Interviewer: The target is a resolvase/invertase-type recombinase catalytic domain-containing protein from Clostridium.

Target sequence: MININGKISIYIRKENKLENLKTGYGRLQWLKYELEDNKETVNIFVDEYKKCSKMIELIKEIKEGSIDNLLIWSIDDIDKDYVAELANVITKYEIPIISFCESSSWINHVINESIKVA

Starting binder: MTKEEIRARIAVAIKSIDILENDDAPFNWNKHQKYKDSLPGYGGYAFKAYLRSLERLAEAKVELAELEALEAQ

Predicted structure:
């Protein structure tokens, strides 16, 4: 469940080089559709296939207090090298994370286990 | 790996299986069927997410069996 107060940020990473996230039925459009009446300040972080430059920017913005809520498509979009760091910063700064593909129980279970391993 | 580490990972695998099998599973299949005709493309993504959840369940069960075998050594 998304907290509709505050800024919503989206993170998504292309699943392959050819994916078009901006088509009418692309994964990014479905995330936007889930926000339908949440028009406030949506920051969108899109990484190219196998790239993490936008994940690095997202983590920096969380630390700067610029992010209130995080919406992702799937935990599988988060590069394995960044899962622990992301889990630690969203926990520290109390950023709710919501996934389109995973239940709240599953996403929170993954986050909690990622910070324990760190 | 120590017995304590094996048992901790067993507990995680059991919790993973419990989450994936119960009401915290990502999708209610009847709800997927209801929405797939009214939102073109939604059913495809929802079905992929469901299949991914089944894959995770299978992986967790395999990991649990492997960990239990290690614990028994």
């Amino acid at each position: 469940m998304i907290n509709i107060n505050g800024k919503i940020s989206i993170y998504i990473r292309k699943e392959n080089k050819l994916e078009n996230l901006k088509t009418g039925y692309g994964r990014l459009q479905w995330l936007k559709y889930e926000l339908e009446d949440n028009k406030e300040t949506v920051n969108i972080f899109v990484d190219e296939y196998k790239k993490c430059s936008k994940m690095i920017e997202l983590i920096k913005e969380i630390k700067e207090g610029s992010i209130d809520n995080l919406l992702i498509w799937s935990i599988d979009d988060i590069d394995k090298d960044y899962v622990a760091e992301l889990a630690n910063v969203i926990t520290k700064y109390e950023i709710p994370i919501i996934s389109f593909c995973e239940s709240s129980s599953w996403i929170n279970h993954v986050i909690n286990e990622s910070i324990k391993v760190a | 790996m120590t017995k304590e580490e094996i048992r901790a990972r067993i507990a995680v695998a059991i919790k993973s299986i419990d989450i994936l099998e119960n009401d915290d599973a990502p999708f209610n299949w009847n709800k997927h069927q209801k929405y797939k005709d009214s939102l073109p493309g939604y059913g495809g993504y929802a079905f992929k997410a469901y299949l991914r959840s089944l894959e995770r369940l299978a992986e967790a069960k395999v990991e649990l069996a492997e960990l239990e075998a290690l614990e028994a050594q």

Designer: Every structure and binding outcome here is a computed prediction, not a measurement.

Interviewer: The first step puts asparagine in place of the binder's Ser16, valine in place of Ala49 and lysine in place of Arg52. On the target, Ser16 touches Trp106 and hydrogen-bonds to His109, Ala49 meets Cys101, and Arg52 forms a salt bridge with Asp76. Does this strengthen, weaken or preserve binding?

Designer: It greatly weakens it, by this estimate. No reliable bound arrangement emerges. Crowding or a shorter reach to the target's Asp76 could be responsible, but the substitutions can't be judged separately.

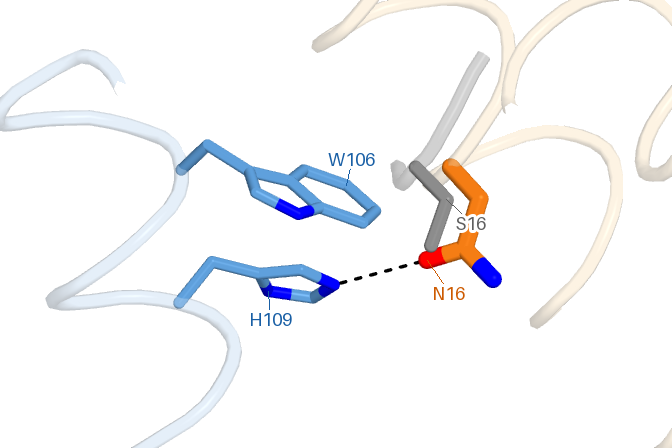
Asparagine in place of Ser16 near the target's Trp106 and His109, with the old side chain gray, the new one orange and target residues blue. Here and below, any dashes link polar atoms that lie close in one sampled model; the text follows the consensus of the predictions, so the two can differ.

Interviewer: Next come histidine in place of Ile19, phenylalanine in place of Leu20 and phenylalanine in place of Pro40. Ile19 rests on the target's Ser105, Trp106 and His109, Leu20 on its Trp106, and Pro40 on its Tyr25. Is the hold reduced?

Designer: Yes, the predicted hold is sharply reduced, and the binder's placement becomes uncertain. Three new rings may be too bulky for these surfaces.

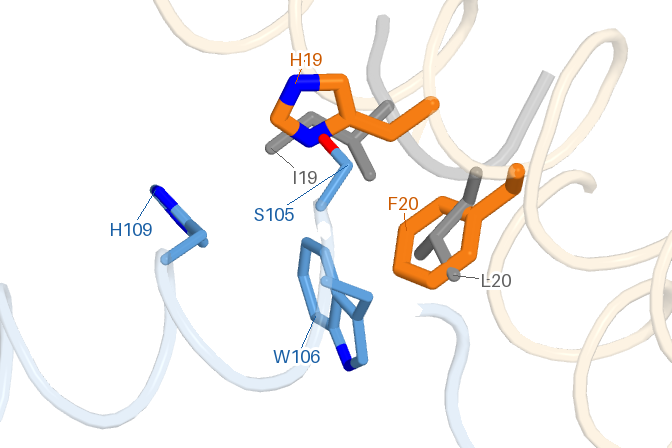
Histidine in place of Ile19 and phenylalanine in place of Leu20, with the target's Ser105, Trp106 and His109.

Interviewer: Gly41, in the binder's second helix, only grazes the target's Trp30. Is glutamine in place of Gly41 likely to hurt?

Designer: No, the modelled interaction stays about the same. Glutamine lies against the target's Tyr25, so there seems to be room, but the starting design remains the current lead.

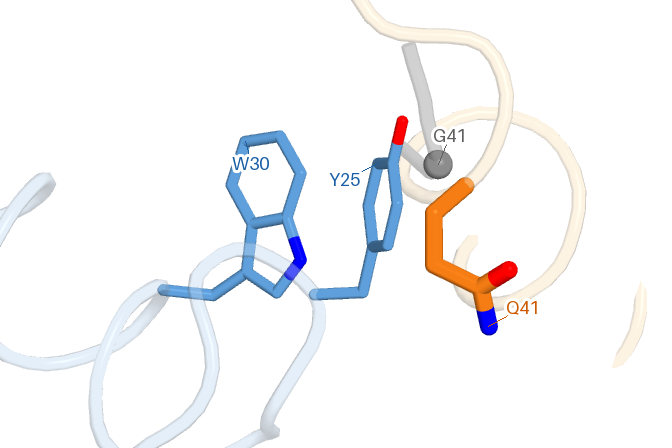
Glutamine in place of Gly41, with the target's Tyr25 and Trp30.

Interviewer: Take lysine in place of Ser16, valine in place of Ile19 and proline in place of Arg52. The first two positions meet the target around Trp106 and His109, and the third pairs with its Asp76. Is binding left intact?

Designer: No, predicted binding is badly impaired, with no dependable complex. Proline can't form the salt bridge and tends to disrupt helices, though the other substitutions may contribute.

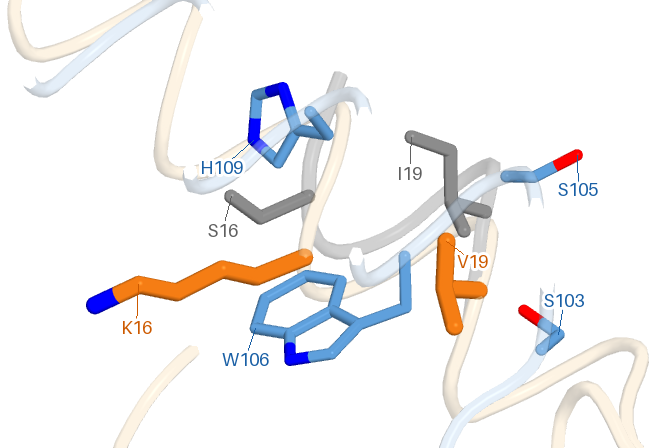
Valine in place of Ile19 and lysine in place of Ser16, overlaid on the earlier pose near the target's Ser105, Trp106 and His109.

Interviewer: Leu20, in the first helix, leans on the target's Trp106. What is your estimate for lysine in place of Leu20?

Designer: It strengthens binding, by this estimate, and becomes the current lead. Lysine still lies against Trp106, presumably through its hydrocarbon stem. The binder's Asp23 gains a hydrogen bond to the target's Ser105, and Asp24 gains one to its Ser103 backbone. Meanwhile, the binder's Tyr45 loses its bond to the target's Tyr25 backbone, and Arg56 loses the target's Glu102. The benefit may come from a small repositioning of the binder.

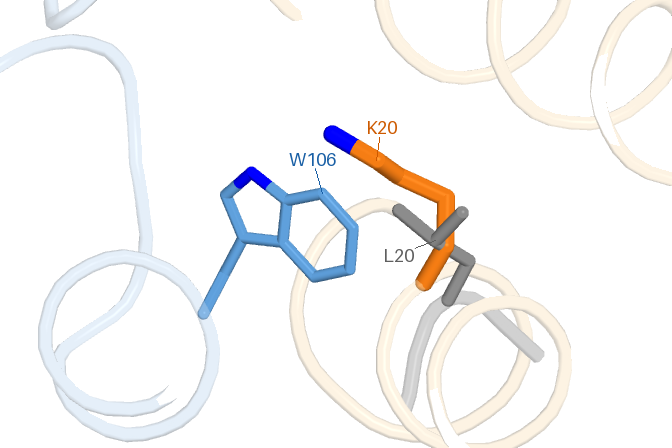
Lysine in place of Leu20, with the target's Trp106.

Interviewer: Now phenylalanine in place of Asp24, phenylalanine in place of Tyr42 and proline in place of Ala46. Asp24 bonds to the target's Ser103 backbone and touches its Trp106. Tyr42 sits against the target's Trp30, Tyr33 and Phe100 and hydrogen-bonds to its Glu34, while Ala46 brushes Phe100. Does the hold loosen?

Designer: Yes, drastically in the prediction, which finds no convincing placement. Two hydrogen-bonding groups disappear and a proline enters a helix, and any of these could matter.

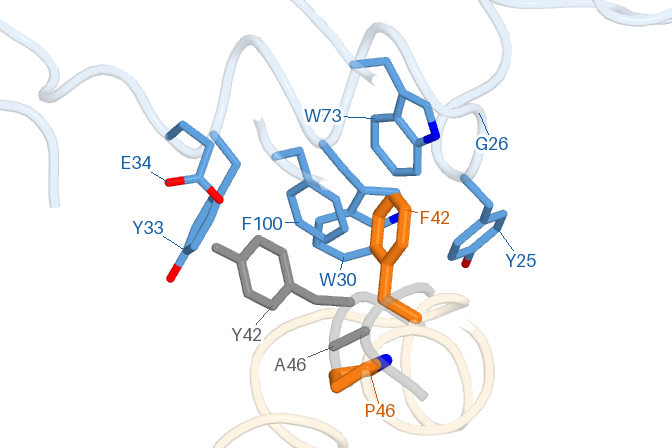
Phenylalanine in place of Tyr42 and proline in place of Ala46, overlaid on the earlier pose near the target's Trp30, Glu34 and Phe100.

Interviewer: Consider leucine in place of Lys20, glutamate in place of Gly41 and glutamate in place of Leu70. Lys20 touches the target's Trp106, Gly41 skims its Trp30, and Leu70 has no lasting target contact. Is this likely to hurt?

Designer: Yes, it likely hurts a great deal, as the model can't place the binder reliably. The old contacts don't explain so large a drop.

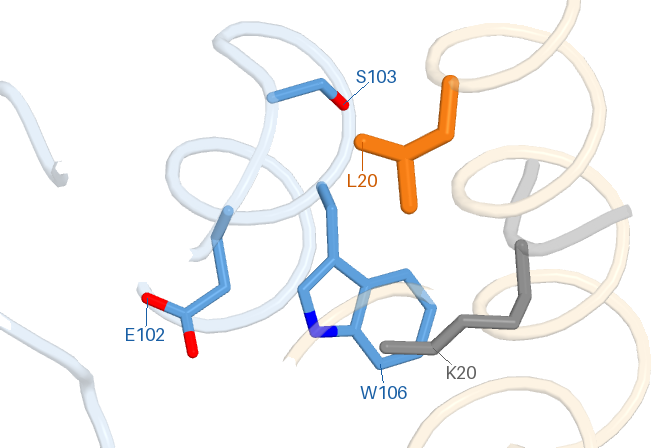
Leucine in place of Lys20, overlaid on the earlier pose near the target's Glu102, Ser103 and Trp106.

Interviewer: Does tyrosine in place of Asp24, alone, leave binding intact? That aspartate meets the target's Ser103 backbone and Trp106.

Designer: No, predicted binding is severely impaired, and no trustworthy pose remains. Here a single substitution is responsible. I infer that this spot suits a compact hydrogen-bond acceptor and has little room for a ring, which also fits the result with phenylalanine.

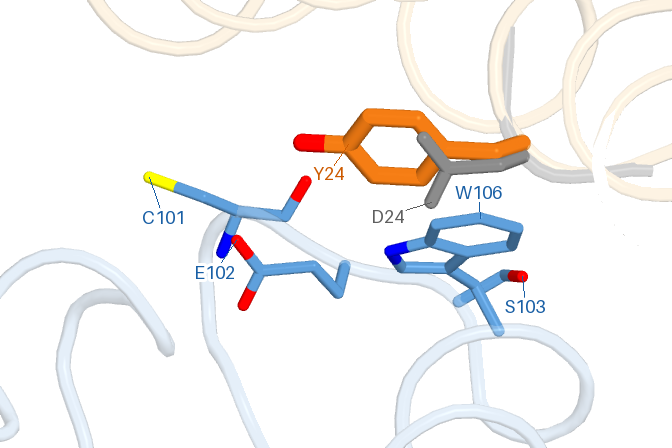
Tyrosine in place of Asp24, overlaid on the earlier pose near the target's Ser103 and Trp106.

Interviewer: Ala49 nestles against the target's Cys101. Does glycine in place of Ala49 strengthen, weaken or preserve binding?

Designer: It weakens it, by this estimate. Glycine makes no consistent contact. The lost methyl group probably fills a small space, and glycine also makes a helix less stable.

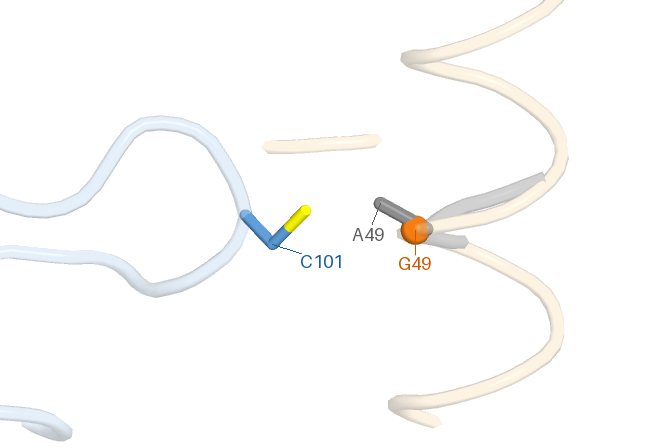
Glycine in place of Ala49, with the target's Cys101.

Interviewer: Leu39, in the binder's loop, lies on the target's Trp30 and Tyr33. Does lysine in place of Leu39 reduce the hold?

Designer: No, the predicted hold is about the same, and the current lead stays. Lysine only brushes Trp30, which suggests that the leucine's packing contributes little.

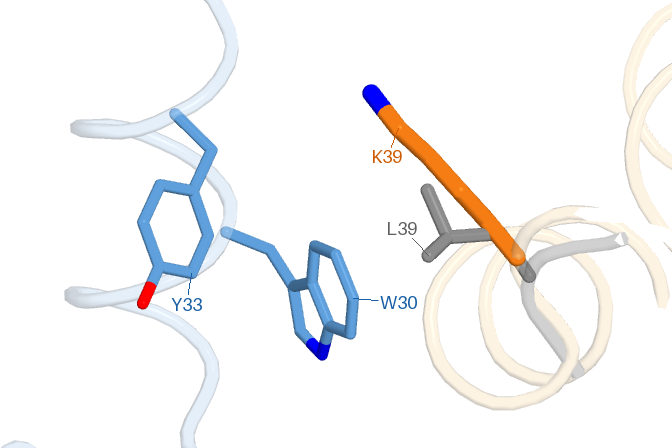
Lysine in place of Leu39, with the target's Trp30 and Tyr33.

Interviewer: What about alanine in place of Ser16, valine in place of Gly41 and arginine in place of Tyr42? Ser16 bonds to the target's His109, Gly41 grazes its Trp30, and Tyr42 joins its aromatic patch and bonds to its Glu34. Is that likely to hurt?

Designer: Yes, it is expected to hurt. On the target, alanine keeps Trp106 but loses His109, valine reaches Tyr25, and arginine keeps Trp30 and Tyr33 but loses Glu34 and Phe100. The binder's Tyr45 also leaves Phe100. These losses plausibly outweigh the gains, which include Arg56 pairing again with the target's Glu102.

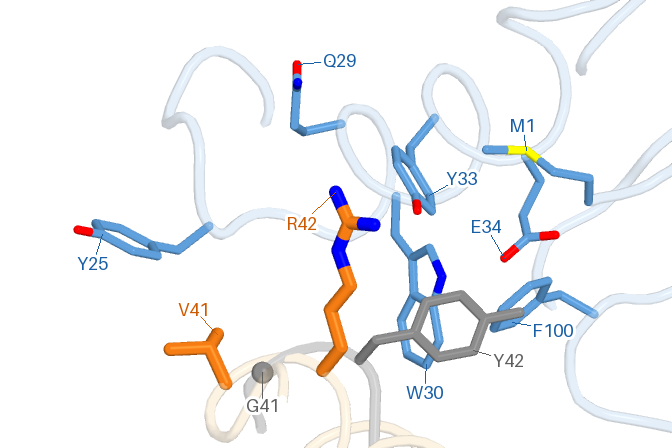
Arginine in place of Tyr42 and valine in place of Gly41, with the target's Tyr25, Trp30, Tyr33, Glu34 and Phe100.

Interviewer: Next are glutamine in place of Lys31, glutamine in place of Tyr42 and tyrosine in place of Arg52. Lys31 and Tyr42 both engage the target's Glu34 and Phe100, and Arg52 pairs with its Asp76. Does binding survive intact?

Designer: No, it is heavily impaired in the model. Gln31 hardly reaches the target's Phe100, and Gln42 retains only its Trp30. Tyr52 hydrogen-bonds to the target's Asp76 but has no charge to pair with it. Despite some new hydrogen bonds elsewhere, losing two salt bridges and aromatic packing together is probably too costly.

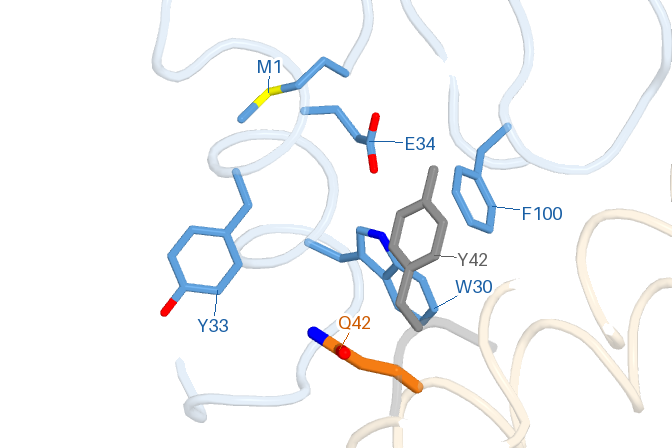
Glutamine in place of Tyr42, with the target's Trp30, Tyr33, Glu34 and Phe100.

Interviewer: Now leucine in place of Lys20, glutamate in place of Gly41 and tyrosine in place of Glu71. Lys20 rests on the target's Trp106, Gly41 skims its Trp30, and Glu71 makes no regular target contact. What is your estimate?

Designer: Binding strengthens, by this estimate, and this becomes the current lead, with all three carried forward. Leu20 lies on the target's Trp106, and Glu41 against its Tyr25 and Trp30. The binder's Asp24 adds a hydrogen bond to the target's Ser103, while Arg56 regains the target's Glu102 and Trp106.

The broader packing may help, yet the same leucine and glutamate fare far worse alongside glutamate in place of Leu70. Neither that leucine nor the new Tyr71 steadily touches the target, so contacts don't explain the contrast, and no one substitution earns the credit.

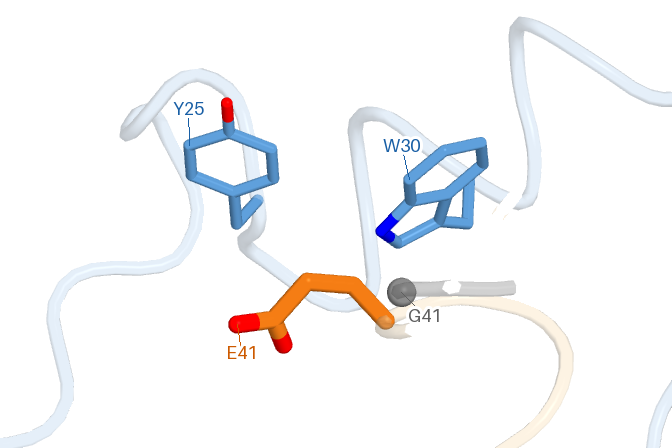
Glutamate in place of Gly41, with the target's Tyr25 and Trp30.

Interviewer: Tyr45 bonds to the target's Tyr25 backbone and touches its Arg27, Trp30, Trp73 and Phe100. Does methionine in place of Tyr45 reduce the hold?

Designer: No, the computed hold is essentially unaffected, and the current lead keeps tyrosine. Methionine retains the target's Trp30, Trp73 and Phe100, although the binder's Glu41 slips off Trp30. Hydrophobic filling seems to matter more here than the hydrogen bond.

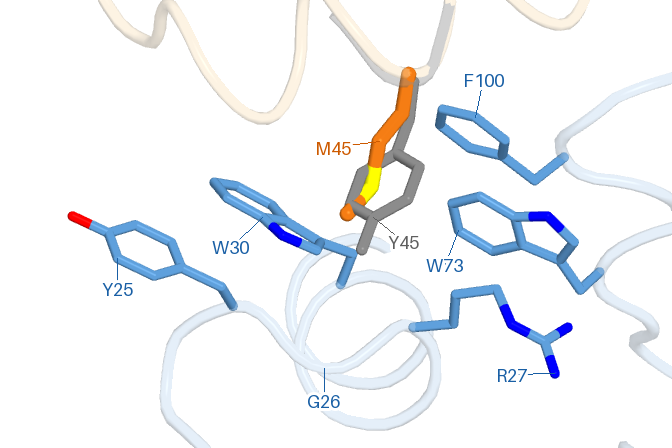
Methionine in place of Tyr45, with the target's Tyr25, Arg27, Trp30, Trp73 and Phe100.

Interviewer: Take arginine in place of Asp23, tryptophan in place of Asp24 and tryptophan in place of Tyr42. Both aspartates bond to the target's Ser103, Asp23 also to its Ser105, and Tyr42 meets its Trp30, Glu34 and Phe100. Is this likely to hurt?

Designer: Yes, it likely hurts severely, leaving no credible modelled complex. That fits the other rings tried at binder position 24, though all three substitutions add bulk and disturb hydrogen bonds.

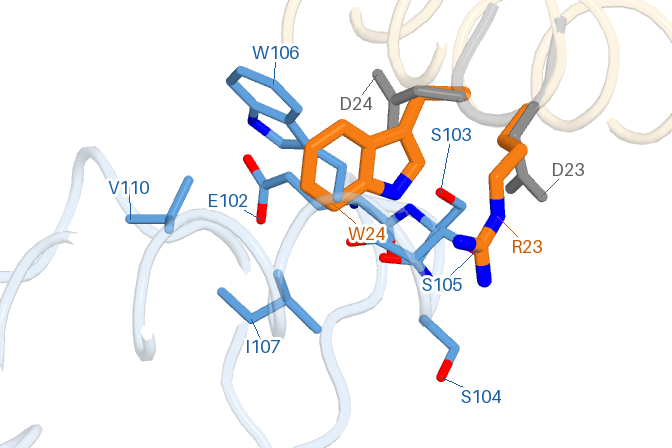
Tryptophan in place of Asp24 and arginine in place of Asp23, overlaid on the earlier pose near the target's Ser103, Ser105 and Trp106.

Interviewer: Consider asparagine in place of Ser16, aspartate in place of Ala49 and leucine in place of Arg52. On the target, these positions meet Trp106 and His109, Cys101, and Asp76, respectively. Is binding left intact?

Designer: No, predicted binding is greatly impaired. Asn16 keeps the serine's contacts and Asp49 still touches the target's Cys101, but Leu52 scarcely reaches its Asp76. The binder's Tyr45 also loses the target's Phe100, and Arg56 loses its contact with Trp106. I suspect the missing salt bridge and a charge in a snug site.

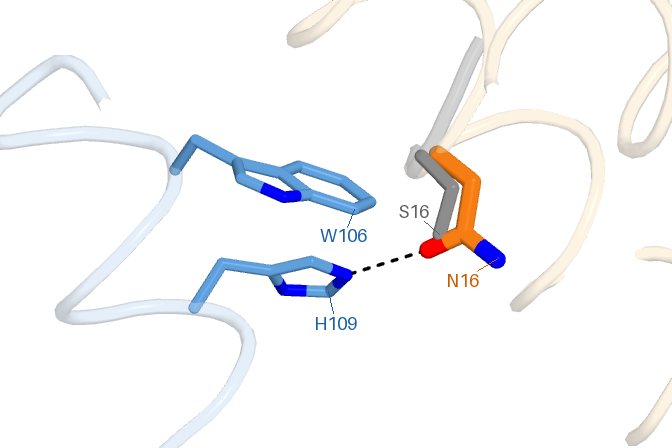
Asparagine in place of Ser16, with the target's Trp106 and His109.

Interviewer: Which design comes out best overall?

Designer: The current lead, with glutamate in place of Gly41 and tyrosine in place of Glu71, and position 20 back to leucine. It is predicted to bind far better than the start, with a confidently modelled interface.

Its sequence: MTKEEIRARIAVAIKSIDILENDDAPFNWNKHQKYKDSLPEYGGYAFKAYLRSLERLAEAKVELAELEALYAQ

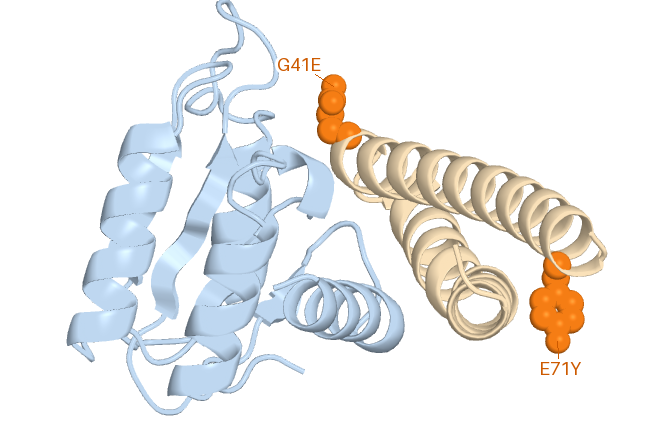
The whole final complex, with the target pale blue, the binder pale orange and side chains that differ from the start as orange spheres.

Interviewer: What does this target want from a binder?

Designer: On the binder's first helix, the predictions favor Ile19 and leucine or lysine at position 20 against the target's Trp106, Ser16 bonding to its His109, and compact Asp23 and Asp24 beside its Ser103 and Ser105.

On the second helix, they favor Tyr42 and a large hydrophobic residue at 45 against the target's Trp30 and Phe100, alanine at 49 against its Cys101, and Arg52 and Arg56 facing its Asp76 and Glu102. Binder positions 39 and 41 appear more tolerant.

The clearest things to avoid are a ring at binder position 24 and glycine at 49. Every variant replacing Ser16, Ile19, Tyr42 or Arg52, or putting proline within a helix, also fares worse in the predictions, but always alongside other substitutions, so those warnings are less certain.